Side-chain replacements in a minibinder against a Lebetimonas CHAD domain protein

The target was a CHAD domain-containing protein from an unclassified Lebetimonas, with a sequence that may represent just one domain: MEFLDNFKSELINTEPENKVSLEKCLQILNETFLDKDDKTLHKIRIEIKKCRYTHPEYEDVLKLIQDNLGKAHDYYNCEKLRKKFNKDTGKVVKKKNKYIKKAEKVREIFVSDIFSV

The starting design was a helical minibinder of 75 residues: NEDEELNEEQKMTAEELREEVRSGPVPAELAREFDRAVDRFEAALERRMENGDIDEDELSEPFEVVIDAAERIQQ

Co-folded model of the target and the binder:
């Protein structure tokens, strides 16, 4: 039974949309979030969501990163809306950056743990 | 609470702009469209507050509609 389940999983692995290899997940997480623009961070958040689906052994850490990047994205949307009406953005930009930094802190710890043996 | 702080900021941003749209020289059709977009976003926000686990994409999408409506007002 185990061999058939393994072959079935490998054959089903041609459905790429919500599956990401662990190597690709680690490549994404091996880059700092701090020098990325808001559009890139949104794409990274989407990929991290796929990594959670594919690699449930890392769910807790990846969810924490995704939640902080999600808060940053929501403040970015406030920033965009305020800009269209020429409203002050200082507070929401500061909050956005706070959550990017929180996500970065979790990323640094995760990468350090992976490589500390 | 950090979630409450974010939700309050989103709601305050939307309501501040709704008041500006209502008091300004905005065509009635565009003002109604913006009002409906804000209502839809606030309904989604209320569901998040009730259930506590709405997917972030489910809240971001209604807010993008508010942004699009604002853009149509600004031309």
């Amino acid at each position: 039974m185990e061999f058939l389940d393994n072959f079935k999983s490998e054959l089903i692995n041609t459905e790429p949309e919500n599956k990401v290899s662990l190597e690709k997940c680690l490549q994404i997480l091996n880059e700092t979030f701090l020098d990325k623009d808001d559009k890139t961070l949104h794409k990274i958040r989407i990929e991290i969501k796929k990594c959670r689906y594919t690699h449930p052994e890392y769910e807790d850490v990846l969810k924490l990163i995704q939640d902080n990047l999600g808060k940053a994205h929501d403040y970015y949307n406030c920033e965009k809306l305020r800009k269209k009406f020429n409203k002050d953005t200082g507070k929401v930009v500061k909050k956005k950056n706070k959550y990017i930094k929180k996500a970065e802190k979790v990323r640094e710890i995760f990468v350090s743990d992976i490589f500390s043996v | 609470n950090e979630d409450e702080e974010l939700n309050e900021e989103q709601k305050m941003t939307a309501e501040e702009l709704r008041e500006e749209v209502r008091s300004g020289p905005v065509p009635a059709e565009l003002a109604r469209e913006f009002d409906r977009a804000v209502d839809r976003f606030e309904a989604a926000l209320e569901r998040r507050m009730e259930n506590g686990d709405i997917d972030e994409d489910e809240l971001s999408e209604p807010f993008e509609v508010v942004i699009d409506a604002a853009e149509r007002i600004q031309q």

The site was largely helical. The target's Tyr75, Cys78, Leu81 and Phe85 offered hydrophobic surface near Asp74 and Asn77, amid many lysines and arginines, and the binder met it mainly with its first and third helices. All structures and binding effects described here were predicted by computation rather than measured. Each round started from the best design so far and was compared with it.

Round 1 tried Gln10Met in the binder's first helix, where the glutamine lay against target Asp74 and Cys78. The bottom line was improved predicted binding, and the replacement was kept. Methionine touched the same residues, and its flexible, nonpolar side chain probably suited Cys78 better than an amide did.

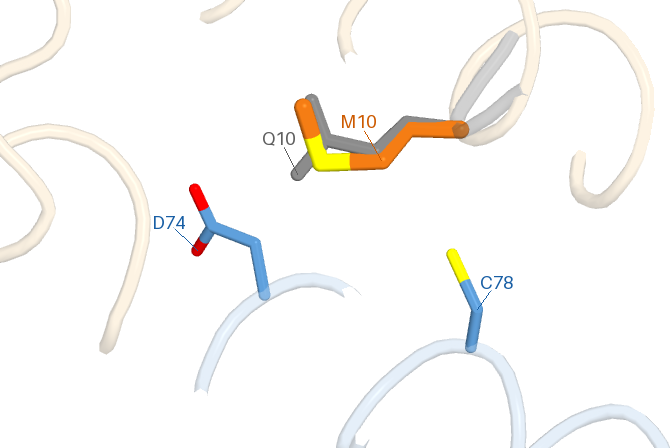
Gln10Met is shown beside target Asp74 and Cys78, with the old side chain gray, the new one orange and target residues blue. Throughout, dashed lines are the polar contacts of just the one model drawn; the text follows the consensus of the predictions, so the two can differ.

Round 2 tried Glu5Met, at a first-helix glutamate that formed a salt bridge with target Lys95. The variant was predicted to bind worse and was dropped. Methionine only grazed target Tyr75 and Lys95, apparently too little to make up for the lost charge pair.

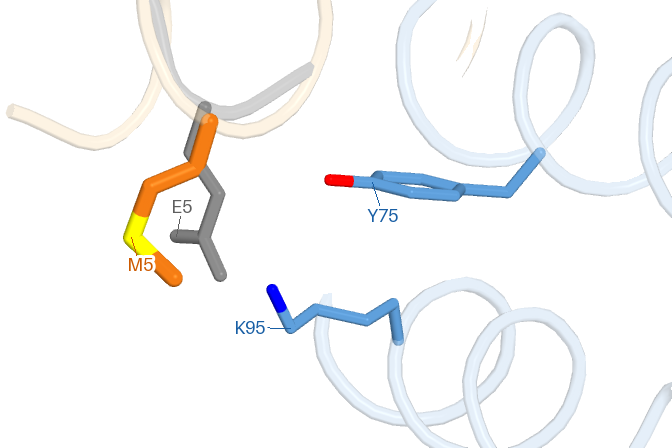
Glu5Met is shown with target Tyr75 and Lys95.

Round 3 tried Met10Trp/Asp57Tyr. Met10 rested on target Asp74 and Cys78, while Asp57, in the third helix, paired with target Lys49. In the prediction, the combination seemed to hurt binding badly, and it was discarded. Tryptophan reached target Asn77, Cys78 and Leu81, but tyrosine found no lasting partner, and the binder's Asp3 and Leu6 lost target Lys71. Either bulk at position 10 or the missing acid could have been responsible.

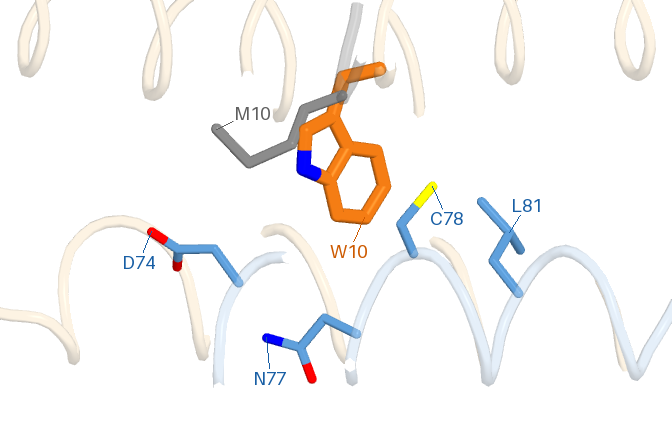
Met10Trp is shown with target Asp74, Asn77, Cys78 and Leu81.

Round 4 tried Ala70Val in the third helix, where alanine touched target Lys84 and Phe85. Computed binding went down, so alanine stayed. Valine kept those neighbours, but the binder's Phe34 lost target Phe85 and its Phe63 lost target Cys78, suggesting that the branched side chain disturbed nearby packing.

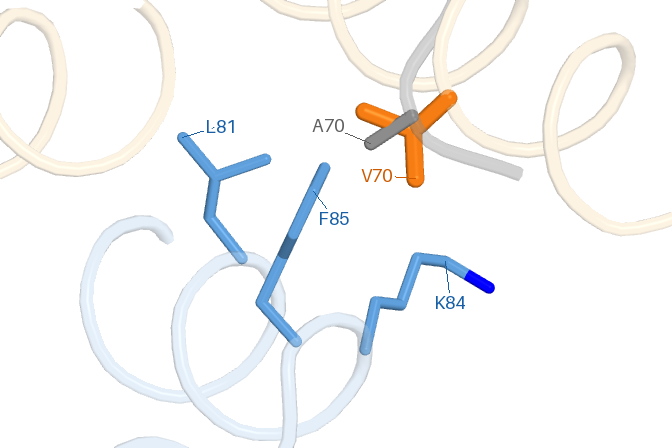
Ala70Val is shown with target Leu81, Lys84 and Phe85.

Round 5 tried Phe63Leu, at a third-helix ring lying against target Asn77 and Cys78. With it applied, binding was expected to be greatly reduced, and it was not kept. Leucine touched only Asn77, and may have lacked the reach to cover this surface.

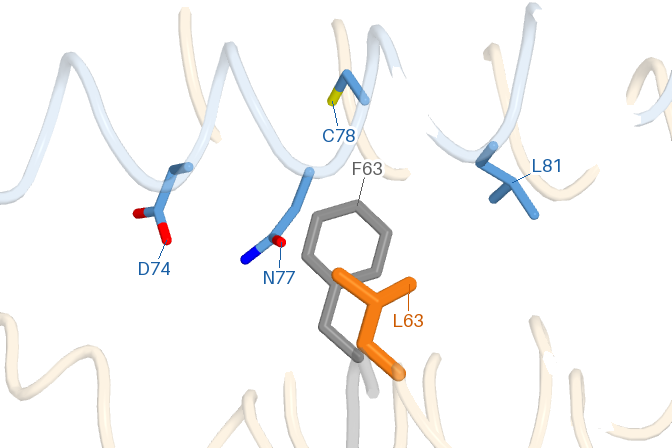
Phe63Leu is shown with target Asp74, Asn77, Cys78 and Leu81.

Round 6 tried Met10Phe/Glu71Lys. Met10 contacted target Asp74 and Cys78, and Glu71, in the third helix, formed a salt bridge with target Lys84. The upshot was much poorer predicted binding, and both were dropped. Phenylalanine retained only Cys78, while the new lysine lay against Lys84, positive beside positive. Repulsion and an awkward ring were both plausible causes.

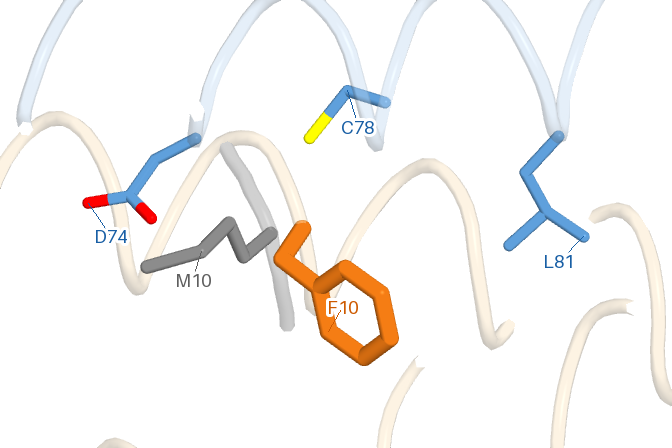
Met10Phe is shown with target Asp74, Cys78 and Leu81.

Round 7 tried Glu5Met/Glu20Tyr/Ala70Tyr/Gln74Asp. In the first helix, Glu5 and Glu20 paired with target Lys95 and Lys87, respectively. In the third, Ala70 touched target Lys84 and Phe85, and Gln74 touched Lys84. This variant bound worse in the prediction and was set aside. Met5 lay against target Lys95, Tyr20 against Phe85 and Tyr70 against Leu81 and Lys84, while Asp74 formed a salt bridge with Lys84. Glu5Met had been unfavorable alone and probably contributed, but the other effects could not be separated.

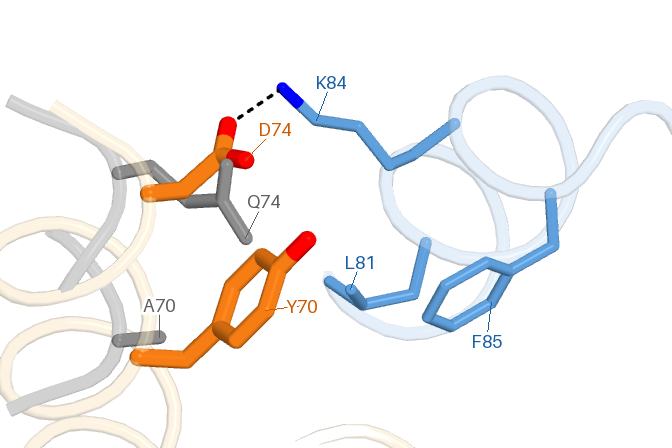
Ala70Tyr/Gln74Asp is shown with target Leu81, Lys84 and Phe85, with the old binder laid onto the new pose.

Round 8 tried Glu9Leu/Arg48Ile. Glu9, in the first helix, touched target Tyr75 and Val92 and paired with Lys91, while Arg48, in the second, paired with target Asp74. Predicted binding fell sharply, and neither was kept. The binder could not be placed reliably, so its new contacts were unknown. Losing one or both charge pairs may have left it poorly anchored.

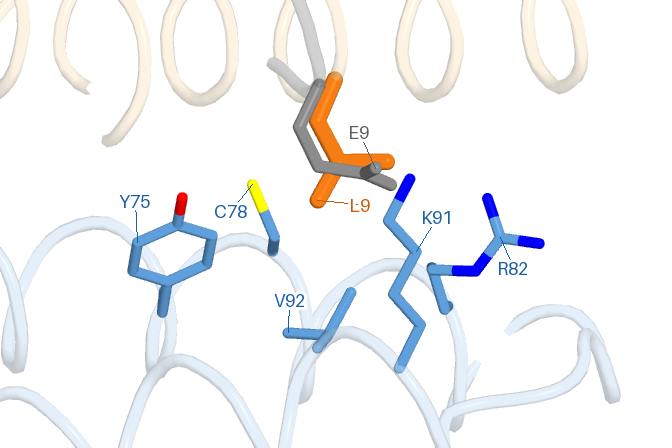
Glu9Leu is shown with target Tyr75, Cys78, Arg82, Lys91 and Val92.

Round 9 tried Phe63Met/Glu71Asp. Phe63 sat against target Asn77 and Cys78, and Glu71 paired with target Lys84. With these applied, modelled binding was enhanced, and both were carried forward. Methionine touched target Asn77 and Leu81, and aspartate preserved the salt bridge. An unbranched methionine might have reached where leucine could not, although the shorter acid could equally have supplied the gain.

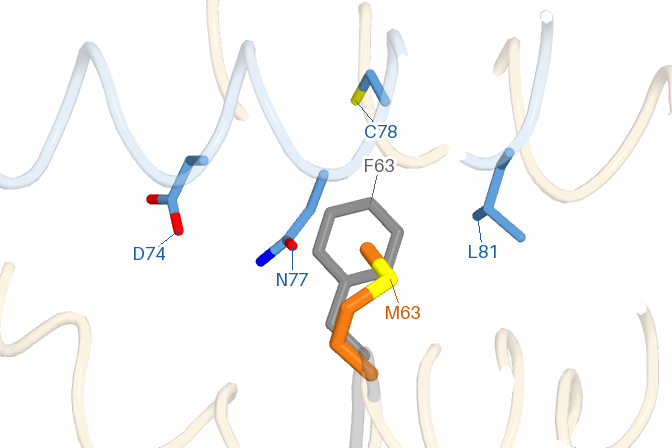
Phe63Met is shown with target Asp74, Asn77, Cys78 and Leu81.

Round 10 tried Thr13Tyr/Glu16Gln in the first helix. Thr13 touched target Cys78, Leu81 and Arg82 and hydrogen-bonded to that arginine, with which Glu16 formed a salt bridge. The net result was far poorer computed binding, and the pair was discarded. Tyrosine met target Cys78, Arg82 and Val92, glutamine only brushed Arg82, and the binder's Glu9 lost its hold on target Lys91 and Val92. The ring may have crowded Glu9 while the polar grip on Arg82 loosened.

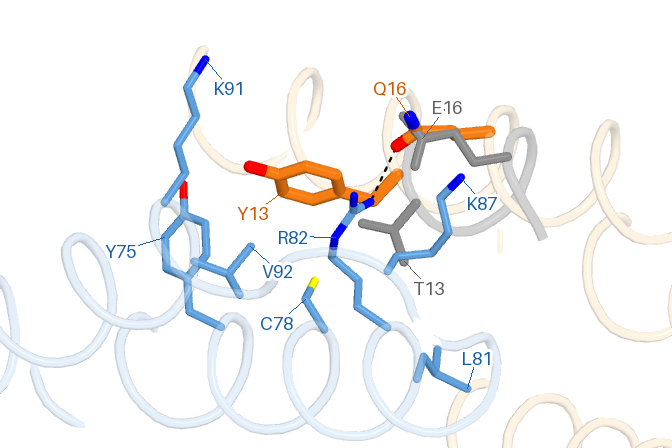
Thr13Tyr/Glu16Gln is shown with target residues including Cys78, Leu81, Arg82, Lys91 and Val92.

Round 11 tried Glu9Gln/Val21Gly, also in the first helix. Glu9 contacted target Tyr75, Lys91 and Val92, and Val21 rested on target Phe85. The variant was predicted to bind far worse and was dropped. No trustworthy arrangement of the complex emerged. Possible causes were the lost charge at position 9 and the glycine, which removes packing surface and tends to destabilize helices.

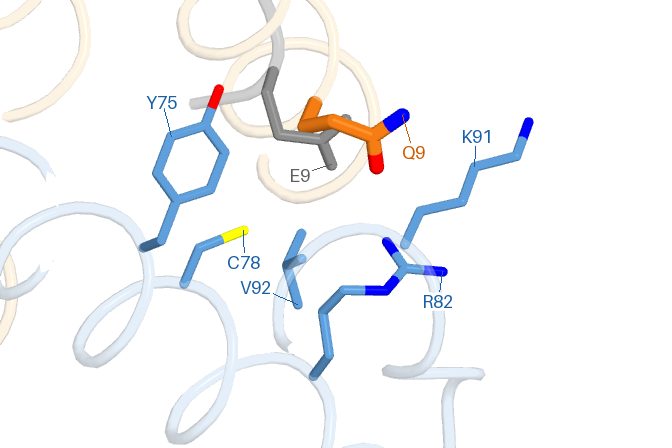
Glu9Gln is shown with target Tyr75, Cys78, Arg82, Lys91 and Val92.

Round 12 tried Leu6Phe, at a first-helix leucine nestled against target Lys71, Asp74 and Tyr75. This appeared to hurt modelled binding severely, so leucine stayed. Phenylalanine kept Asp74 and Tyr75 but lost Lys71, and the binder's Asp3 and Asp57 lost salt bridges to target Lys71 and Lys49. The larger ring probably changed how the binder sat.

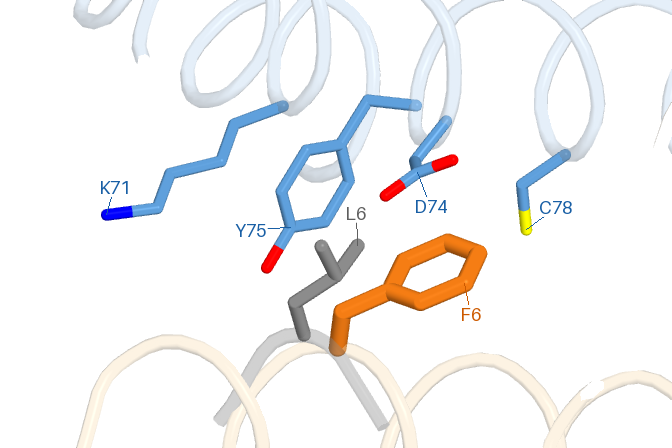
Leu6Phe is shown with target Lys71, Asp74, Tyr75 and Cys78.

Round 13 tried Met12Arg/Thr13Ile/Glu42Leu/Gln74Val. Met12, in the first helix, and Glu42, in the second, had no consistent target contact. Thr13 touched target Cys78, Leu81 and Arg82, and Gln74 lay against target Lys84 and hydrogen-bonded to its backbone. Predicted binding went up, and all four were kept. Ile13 rested on Cys78 and Arg82, and Val74 on Lys84, without the former hydrogen bonds. Leu42 made no lasting contact, and Arg12 sat near the like-charged target Lys91. Nonpolar packing may have helped, but the contacts did not clearly explain the gain.

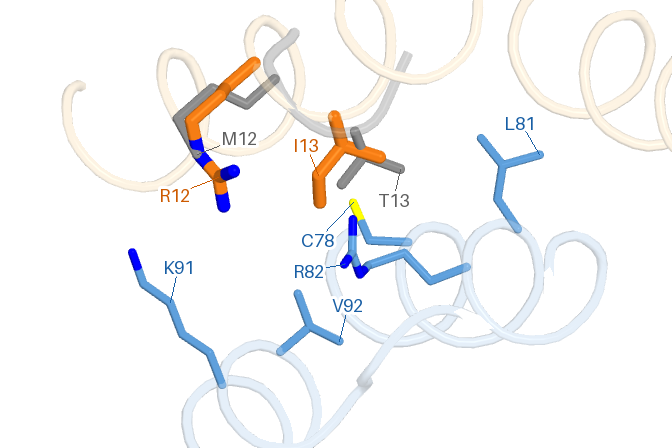
Met12Arg/Thr13Ile is shown with target Cys78, Leu81, Arg82, Lys91 and Val92.

Round 14 tried Asp71Gln, at the acid paired with target Lys84. With this replacement, predicted binding was roughly maintained, and the best design so far kept its aspartate. Glutamine lay against Lys84 and hydrogen-bonded to it, which presumably compensated for the salt bridge.

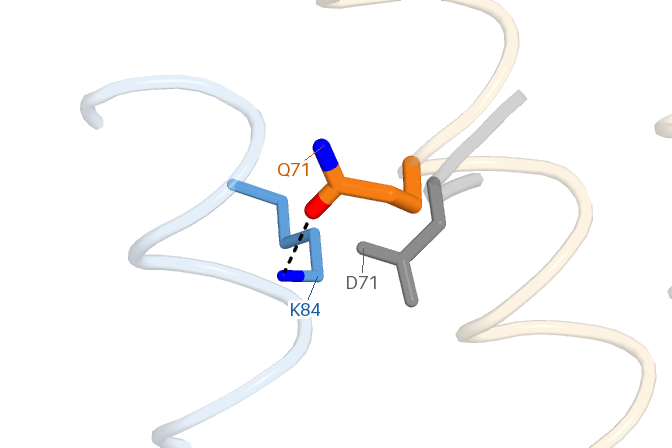
Asp71Gln is shown with target Lys84.

Round 15 tried Glu2Arg at the start of the first helix, where glutamate paired with target Lys98 and Lys102 and touched Tyr99. The bottom line was poorer predicted binding, so glutamate stayed. Arginine found no stable partner, probably because those lysines repelled it.

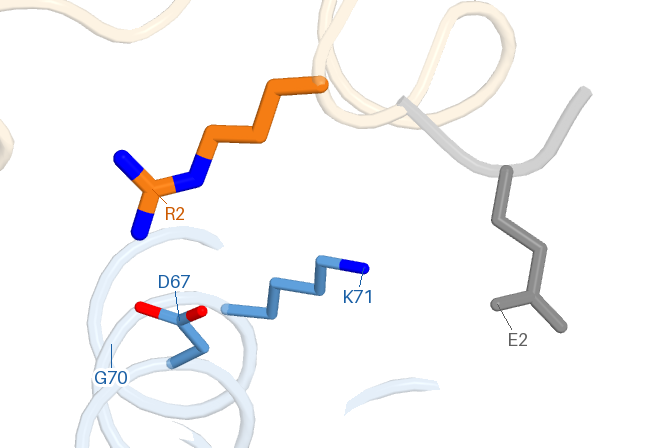
Glu2Arg is shown with target Asp67, Gly70 and Lys71, with the old binder laid onto the new pose.

Round 16 tried Glu20Gly, at the glutamate paired with Lys87 in a target loop. The variant was expected to bind about as well, and it was not adopted. Glycine made no persistent contact, suggesting that this salt bridge had contributed little.

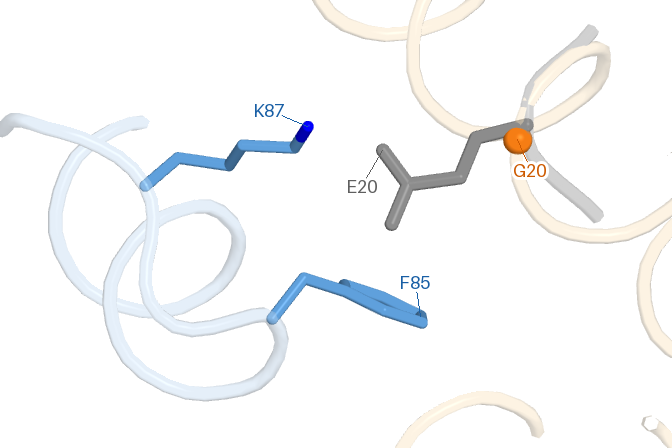
Glu20Gly is shown with target Phe85 and Lys87.

The best design overall carried Gln10Met/Met12Arg/Thr13Ile/Glu42Leu/Phe63Met/Glu71Asp/Gln74Val and was predicted to bind far better than the start, with a confidently modelled interface. Its sequence was: NEDEELNEEMKRIAEELREEVRSGPVPAELAREFDRAVDRFLAALERRMENGDIDEDELSEPMEVVIDAADRIVQ

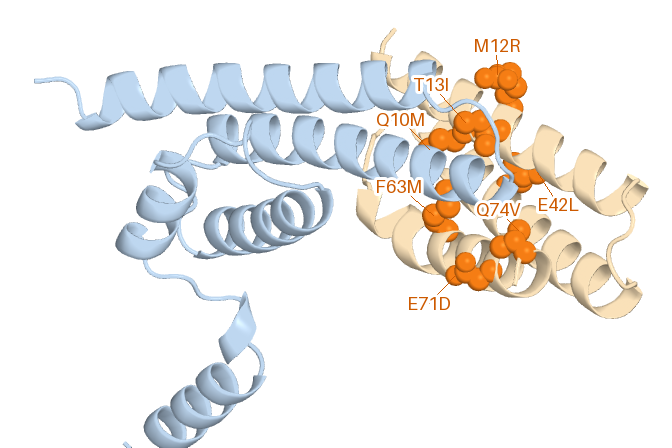
The whole final complex is shown with the target pale blue, the binder pale orange and side chains that differ from the start as orange spheres.

The predictions favored a binder that laid moderately sized nonpolar side chains along the target's Tyr75 to Phe85 stretch. The clearest preferences were for leucine at binder position 6, methionine at 10 and a small alanine at 70. Ile13, Met63 and Val74 were favored only as parts of combinations. The binder's Leu17, Val21, Phe34, Val66 and Ile67 completed the packing but were never tested individually.

Around that patch, the predictions favored acids facing the target's positive charges, most clearly binder Glu2 and Glu5. Combined replacements suggested also keeping Glu9, Glu16 and Asp57, along with Arg48 opposite target Asp74, whereas the charge at binder position 20 or 71 appeared dispensable. The predictions argued against phenylalanine at 6, valine at 70, leucine at 63, methionine at 5 and charge reversal at 2, and less certainly against aromatic rings at 10 and 13.